The target is a DUF885 domain-containing protein from unclassified Syntrophobacteraceae.

Target sequence: MGELIDLRQGRRQVAARRGFSTWNQRFGQAFNERTSPGDLPDTVLLQLIQRDQAGGAIERLVLGILGSDRQSLSHEVDPAARMAVLDITLFVLDQLRFEAMRRLGWVVEPPLTATPLLGMVEDFQSRYAAVRHRTPALAADHPGYRDYLQTFEADRGAFIRRLTPQAMEAFEQRVHQEIPPTG

Starting binder sequence: SKLEEMIKLLEQYEERMENLAKSIEFLEKSGGPKDVIDTLKDFYKKYKELFIEQYKNIIKYIKSQ

Predicted complex (target, then binder):
Amino acid sequence: MGELIDLRQGRRQVAARRGFSTWNQRFGQAFNERTSPGDLPDTVLLQLIQRDQAGGAIERLVLGILGSDRQSLSHEVDPAARMAVLDITLFVLDQLRFEAMRRLGWVVEPPLTATPLLGMVEDFQSRYAAVRHRTPALAADHPGYRDYLQTFEADRGAFIRRLTPQAMEAFEQRVHQEIPPTG
Amino acid sequence: SKLEEMIKLLEQYEERMENLAKSIEFLEKSGGPKDVIDTLKDFYKKYKELFIEQYKNIIKYIKSQ
């Protein structure tokens, strides 16, 4: 029991070190197998949800955790594996965007705020693939809450996703106001 | 069958592209931030590349039968 658990934990630590290597270098911080969306500093979170500043950092995390030494997908990888990497990358990006929305107070209880990013990647097919489009609920004190309640349950996810662009803009403004511009 | 599995994967790529295209169209019409829209377009392009490759694989498979 103890030796089997130690080997699995060791493999997870190796996977995390491999996956987070780009993040550790780019952001100047140590991330590990327990790192969740909720653990990310505002500045790191902002860069991860922006297109050009992270430079594919989420994809590199996914590839590293899955055991690839490649920085991006290639034609030599089988099509289903390439799709899985893209699906997981988009899923993680969504969860990070929902975390930014939570910090703004716009949504409540993103279900994966405390879930390790390693676990999102490793358990994607078994736990998250079928529900990958699920969104958090709108916070009751958000100005759009009455309209949200009047939206059919099946359409509430779309309601949240329509707010995402405004939320990303608001989060960027919040981070820039709280942290002096770098030189 | 192998062909049915290949077509199923093609349809999965198509589904992802359709969902992204709808999101992109909505955000462009509503004036969403360029960075968010461009990120979705990058994913759309990557799924499209997979779709095109799988389409070619299906044609190659059919010709080999």

All structures and binding outcomes described here were predicted computationally, and none was measured.

The first round made the edits D35->N/Y47->L in the starting binder, which served as the baseline. Both sat in helix 2, where D35 touched target R51 and hydrogen-bonded to its backbone, while Y47 lay against target L86 and hydrogen-bonded to D87. The pair was likely a large setback for binding. The variant could not be placed reliably on the target, and the baseline stood. Leucine has no hydroxyl to offer D87 and asparagine lacks aspartate's charge, so either edit could have been responsible.

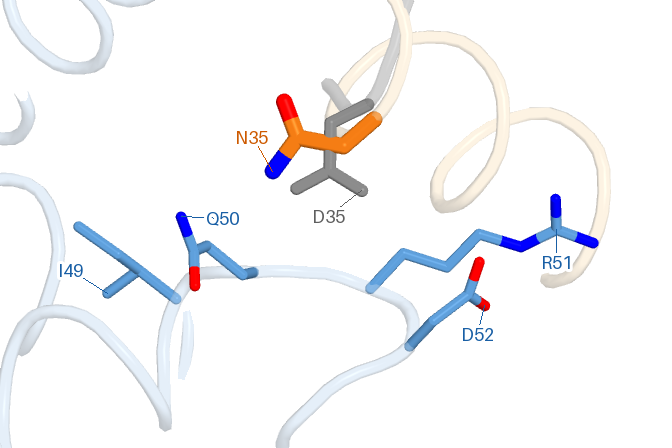
D35->N laid onto the baseline pose near target Q50, R51 and D52, with the old side chain gray, the new one orange and target residues blue. In every panel, a dashed line is a polar contact in that particular model; a bond that most other predictions lack is treated as absent in the text.

The next round tried R16->Y/P33->Y. In binder helix 1, R16 touched target M83 and formed a salt bridge with D87, despite lying near the like charge of R132. P33, in the binder's loop, rested on target P165. The model said these edits greatly weakened the interface. It found no dependable binding position, and both were dropped. Losing the salt bridge or the proline's rigidity could have mattered, but the two effects could not be separated.

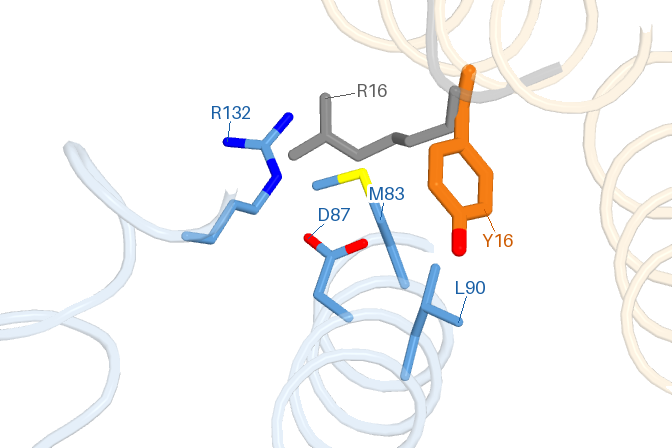
R16->Y laid onto the baseline pose among target M83, D87, L90 and R132.

Then came L20->M/K46->Y. Binder L20, in helix 1, had no consistent contact with the target, whereas K46, in helix 2, paired with target E59 and leaned on L86. Under these edits, predicted affinity fell sharply. The variant's position was uncertain, and it was discarded. Tyrosine could not replace lysine's charge, though methionine might also have disturbed the binder's own packing.

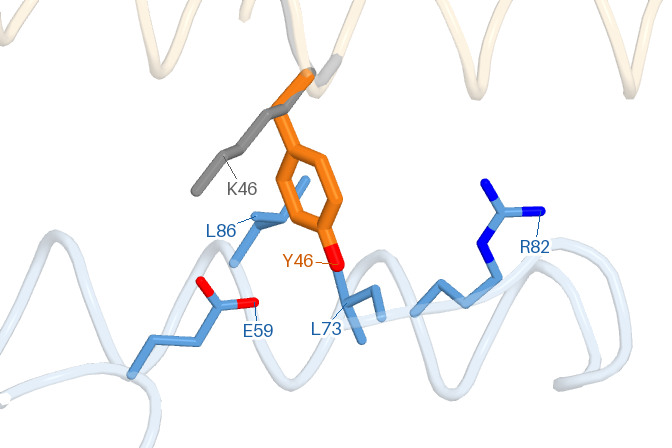
K46->Y laid onto the baseline pose beside target E59, R82 and L86.

D35->V changed only the binder aspartate that touched target R51 and hydrogen-bonded to its backbone. This binder was expected to bind far less avidly than the baseline. No trustworthy arrangement emerged, and D35 stayed. Valine is nonpolar and branches close to the backbone, which probably made it a poor substitute for a small acid beside an arginine.

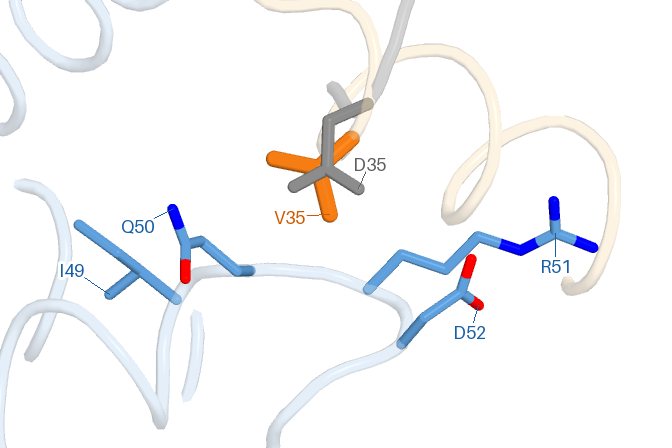
D35->V laid onto the baseline pose near target I49, Q50, R51 and D52.

Y13->H altered a tyrosine in binder helix 1 that lay against target M83 and hydrogen-bonded to the backbone of P79. With this edit included, the binder was predicted to underperform the baseline badly. Its placement was too uncertain to read contacts from, and the edit was dropped. Histidine can form hydrogen bonds, but it is shorter than tyrosine and perhaps could not reach P79 while also covering M83.

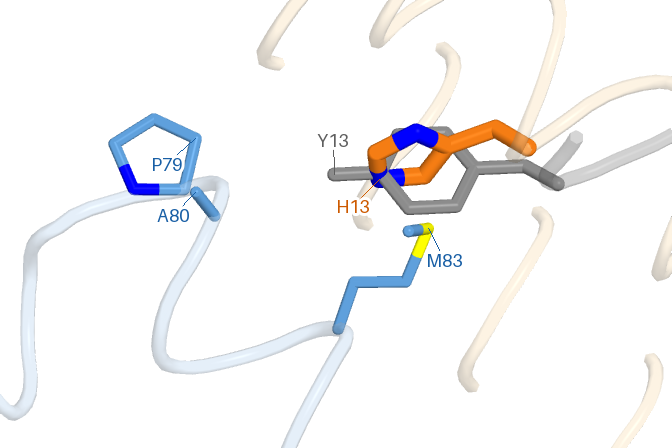
Y13->H beside target P79, A80 and M83.

The following round combined E14->F/F26->Y, both in binder helix 1. E14 made no regular contact with the target, and F26 lay against target R162. The pair was likely an improvement in binding, and it became the baseline. F14 still had no lasting contact, and Y26 rested on R162 much as the phenylalanine had. The contacts therefore did not explain the gain, and neither edit could be credited alone.

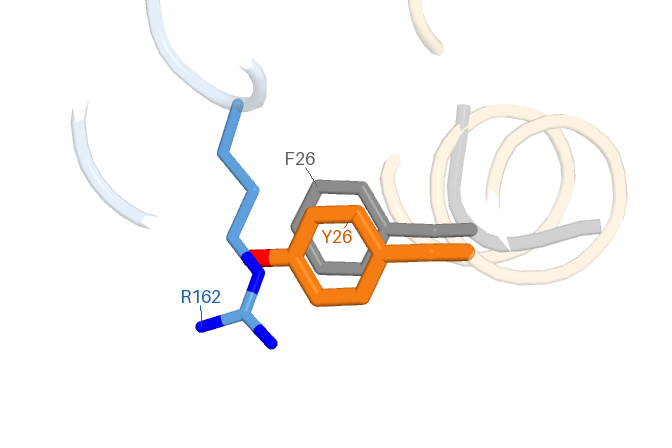
F26->Y next to target R162.

D35->N/F43->V was then tried in binder helix 2. In the new baseline, D35 touched target R51 without its earlier hydrogen bond, and F43 covered target T89 and L90. The model said the pair weakened the interface severely. The variant found no reliable seat and was set aside. Valine may have been too small to cover the hydrophobic patch, but the accompanying loss of charge at position 35 left the cause open.

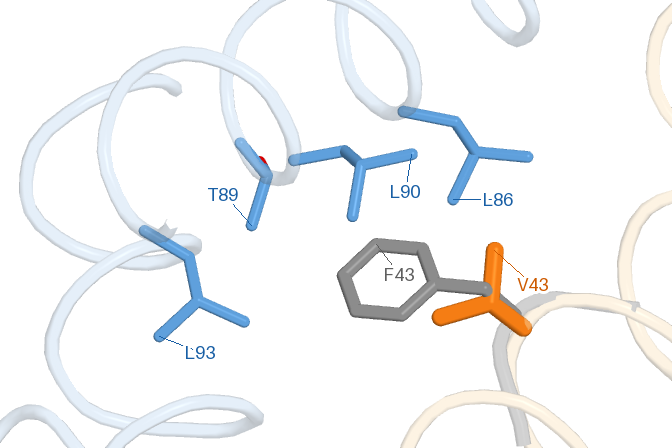
F43->V laid onto the baseline pose facing target L86, T89, L90 and L93.

D35->L replaced the same binder aspartate, which lay against target R51. Under this edit, computed affinity dropped steeply, and the baseline was kept. L35 still touched R51, so contact alone was evidently not enough. Together with the valine result, this suggested that the position preferred a polar or acidic group to a hydrophobic one.

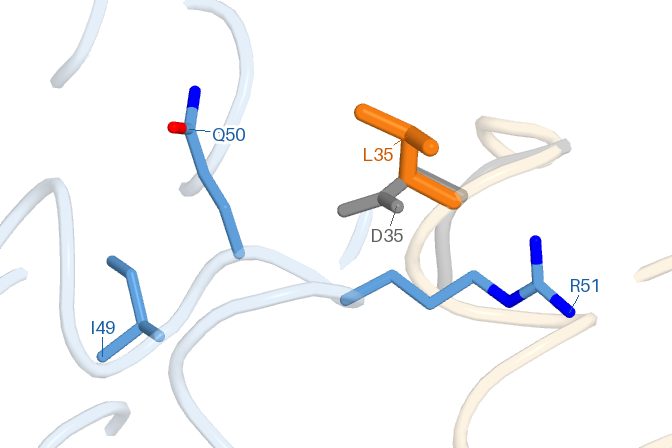
D35->L near target I49, Q50 and R51.

Next, V36->W/F43->M changed two hydrophobic residues in binder helix 2. V36 nestled against target P165 and M168, and F43 against T89 and L90. The resulting binder was expected to hold the target much less avidly than the baseline. The model could not settle on a bound structure, and neither edit was kept. Tryptophan may have crowded a space suited to valine, or flexible methionine may have been a poor replacement for the flat ring.

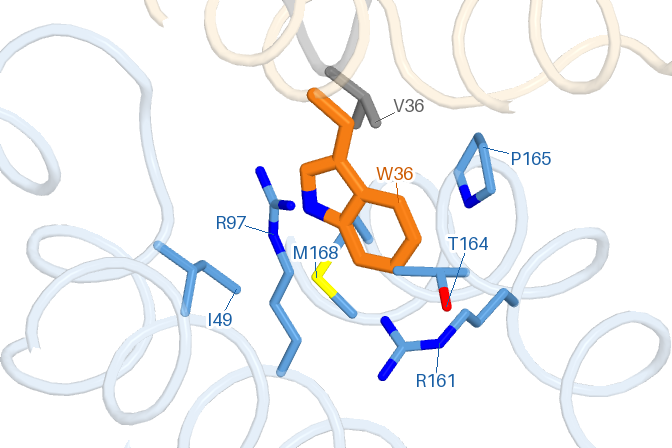
V36->W laid onto the baseline pose among target R97, T164, P165 and M168.

D38->E lengthened an acidic side chain in binder helix 2, where D38 both touched target R51 and formed a salt bridge with it. With this edit, the binder was predicted to outbind the baseline by a wide margin, and it became the new baseline. E38 stayed against R51, but the salt bridge was no longer seen. The extra methylene may have allowed a more comfortable fit, and glutamate generally suits a helix better than aspartate does, but the contacts themselves did not account for the gain.

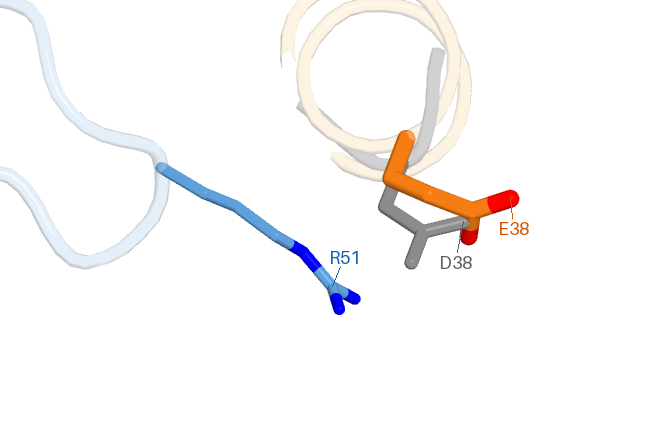
D38->E alongside target R51.

Y13->M/R16->D followed in binder helix 1. Both old residues touched target M83, with Y13 also hydrogen-bonding to the P79 backbone and R16 pairing with D87, close to R132. The combination was likely a major setback for binding. It gave no credible placement and was rejected. Methionine lacked the tyrosine's hydroxyl, and aspartate would have brought a negative charge toward D87. Any relief of the repulsion from R132 was apparently not enough to compensate.

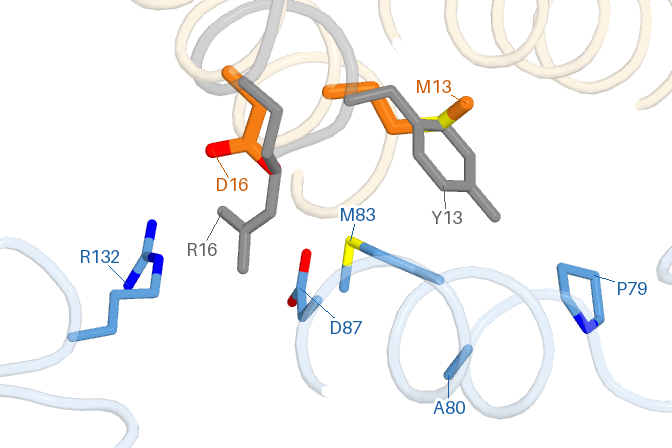
Y13->M/R16->D laid onto the baseline pose near target P79, M83, D87 and R132.

E4->K reversed a charge near the start of binder helix 1, at a residue with no sustained target contact. The model said this left the interface intact, with binding about the same, so the baseline did not change. K4 stayed clear of the target too, which probably explained why its charge mattered so little.

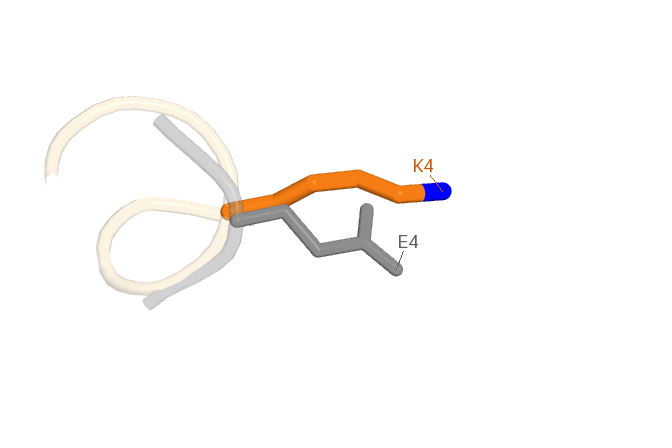
E4->K, with no target residue close enough to be drawn.

P33->N replaced the binder's loop proline, which by then touched target P165 and E169. Under this edit, predicted affinity held roughly steady, and the proline was retained. N33 kept those contacts, reached M168 and formed a backbone-to-backbone hydrogen bond with P165, using an amide hydrogen that proline lacks. Elsewhere, binder D35 lost its hydrogen bond to target R51, which had reappeared in this baseline, and binder L50 lost touch with target L86. The gains and losses may simply have cancelled.

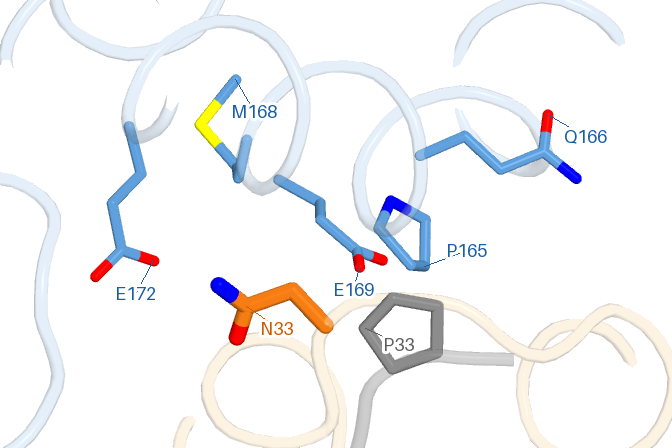
P33->N near target P165, M168 and E169.

T39->I edited a residue in binder helix 2 that only grazed target R51, L93 and R97. This binder was expected to bind about as avidly as the baseline, and it was not carried forward. I39 settled against R51, but binder D35 lost its hold on that arginine, hydrogen bond included, and binder V36 lost contact with target R97. The larger side chain seemed to gain its contact at its neighbours' expense.

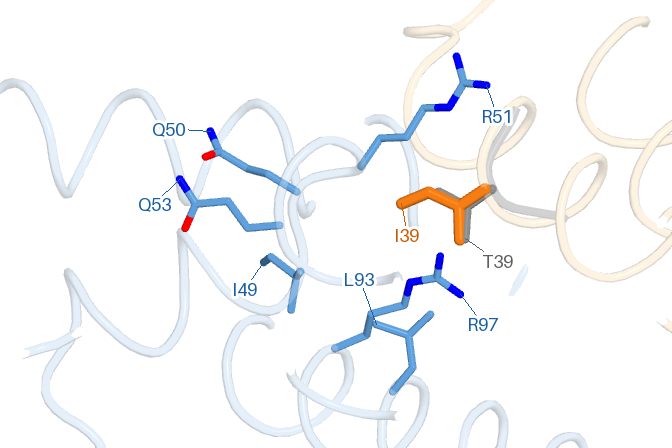
T39->I among target R51, L93 and R97.

Y13->I/D35->E edited both binder helices. Y13 hydrogen-bonded to the backbone of target P79 and touched M83, while D35 touched target R51 and hydrogen-bonded to its backbone. With both edits included, the binder was predicted to underperform the baseline, which stayed in place. I13 kept the M83 contact without the hydrogen bond, and E35 only brushed Q50 and R51. Binder L50 shifted from target L86 toward P79 and M83, binder E15 lost its salt bridge with target R132, and binder V36 parted from target R97. Losing the backbone hydrogen bonds may have let the binder slip, although neither edit could be blamed alone.

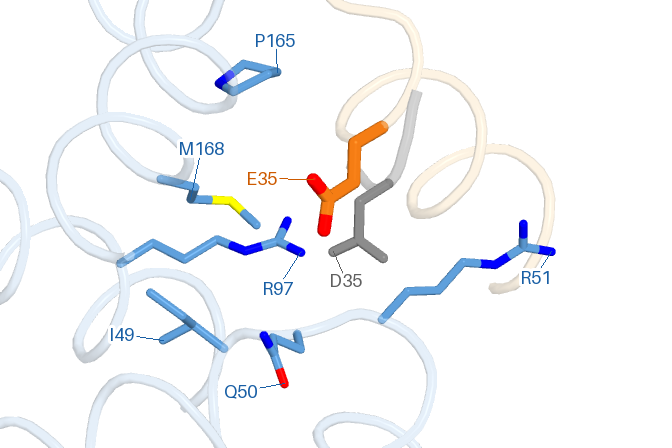
D35->E near target Q50, R51 and R97.

Y47->W enlarged the aromatic residue in binder helix 2 that rested on target L86 and hydrogen-bonded to both the side chain and backbone of D87. It was likely a severe setback for binding. No convincing complex was predicted, and Y47 stayed. Tryptophan, like the leucine tried earlier, lacks a hydroxyl, which suggested that the site needed tyrosine's particular shape and hydrogen bonding more than hydrophobic bulk.

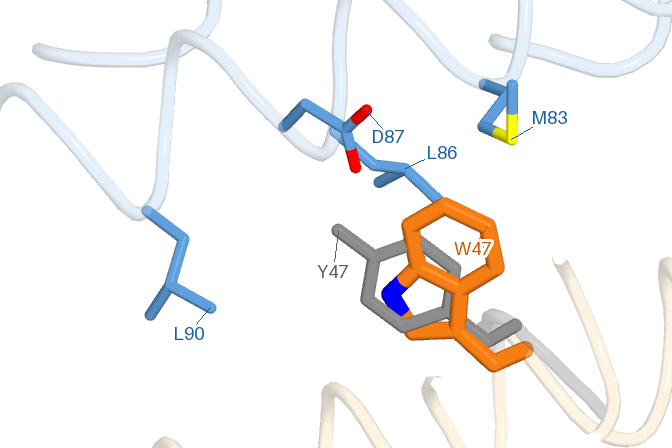
Y47->W laid onto the baseline pose beside target M83, L86, D87 and L90.

Y26->D swapped an aromatic ring for an acid in binder helix 1, where Y26 lay against target R162. The model said this strengthened the interface, and the edit was kept. D26 still touched R162 and now formed a salt bridge with it, while binder V36 lost contact with target T164. Pairing with the arginine's charge was apparently worth more than laying a ring against it.

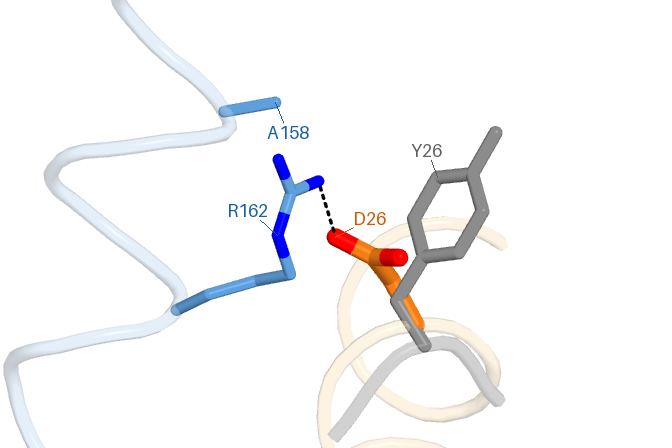
Y26->D near target A158 and R162.

That variant was the best overall. It differed from the start by E14->F/F26->D/D38->E, had a confidently modelled interface, and was predicted to bind far better than the starting binder.

Final binder sequence: SKLEEMIKLLEQYFERMENLAKSIEDLEKSGGPKDVIETLKDFYKKYKELFIEQYKNIIKYIKSQ

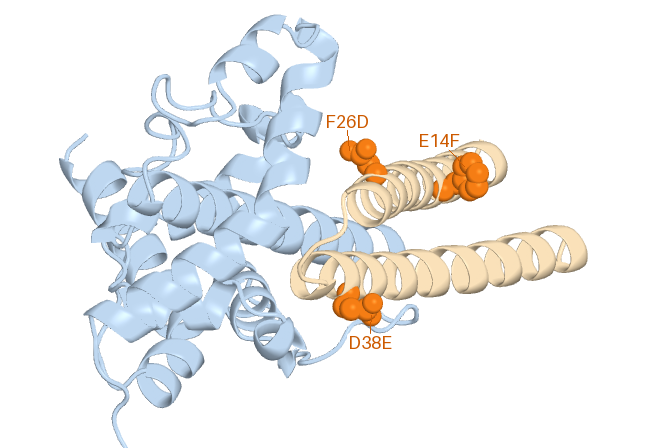
The final complex, with the target pale blue, the binder pale orange and the side chains that differ from the start shown as orange spheres.

Taken together, the predictions favored a binder that covered the target's hydrophobic stretch from P79 to L90 and anchored itself there with well-placed polar groups. Binder L9, Q12, F43, K46 and L50 supplied much of the cover. Tyrosine was preferred at binder positions 13 and 47, where it hydrogen-bonded to target P79 and D87 respectively, and binder R16 provided a positive partner for D87. Binder L27, P33 and the compact V36 covered the patch around target P165. The evidence for keeping R16, V36, F43 and K46 was less direct, since each was changed only alongside another edit.

Around the target's arginines, the predictions favored acids: binder E15 at R132, D26 at R162, and D35, E38 and D42 at R51. Length seemed to matter as well as charge, because glutamate beat aspartate at position 38, while no variant that replaced D35 matched its baseline. The clearest things to avoid were hydrophobic residues at binder position 35 and swapping either tyrosine for another ring. Reversing the charge at position 4, or adding contacts at positions 33 and 39 while losing others elsewhere, brought no predicted benefit.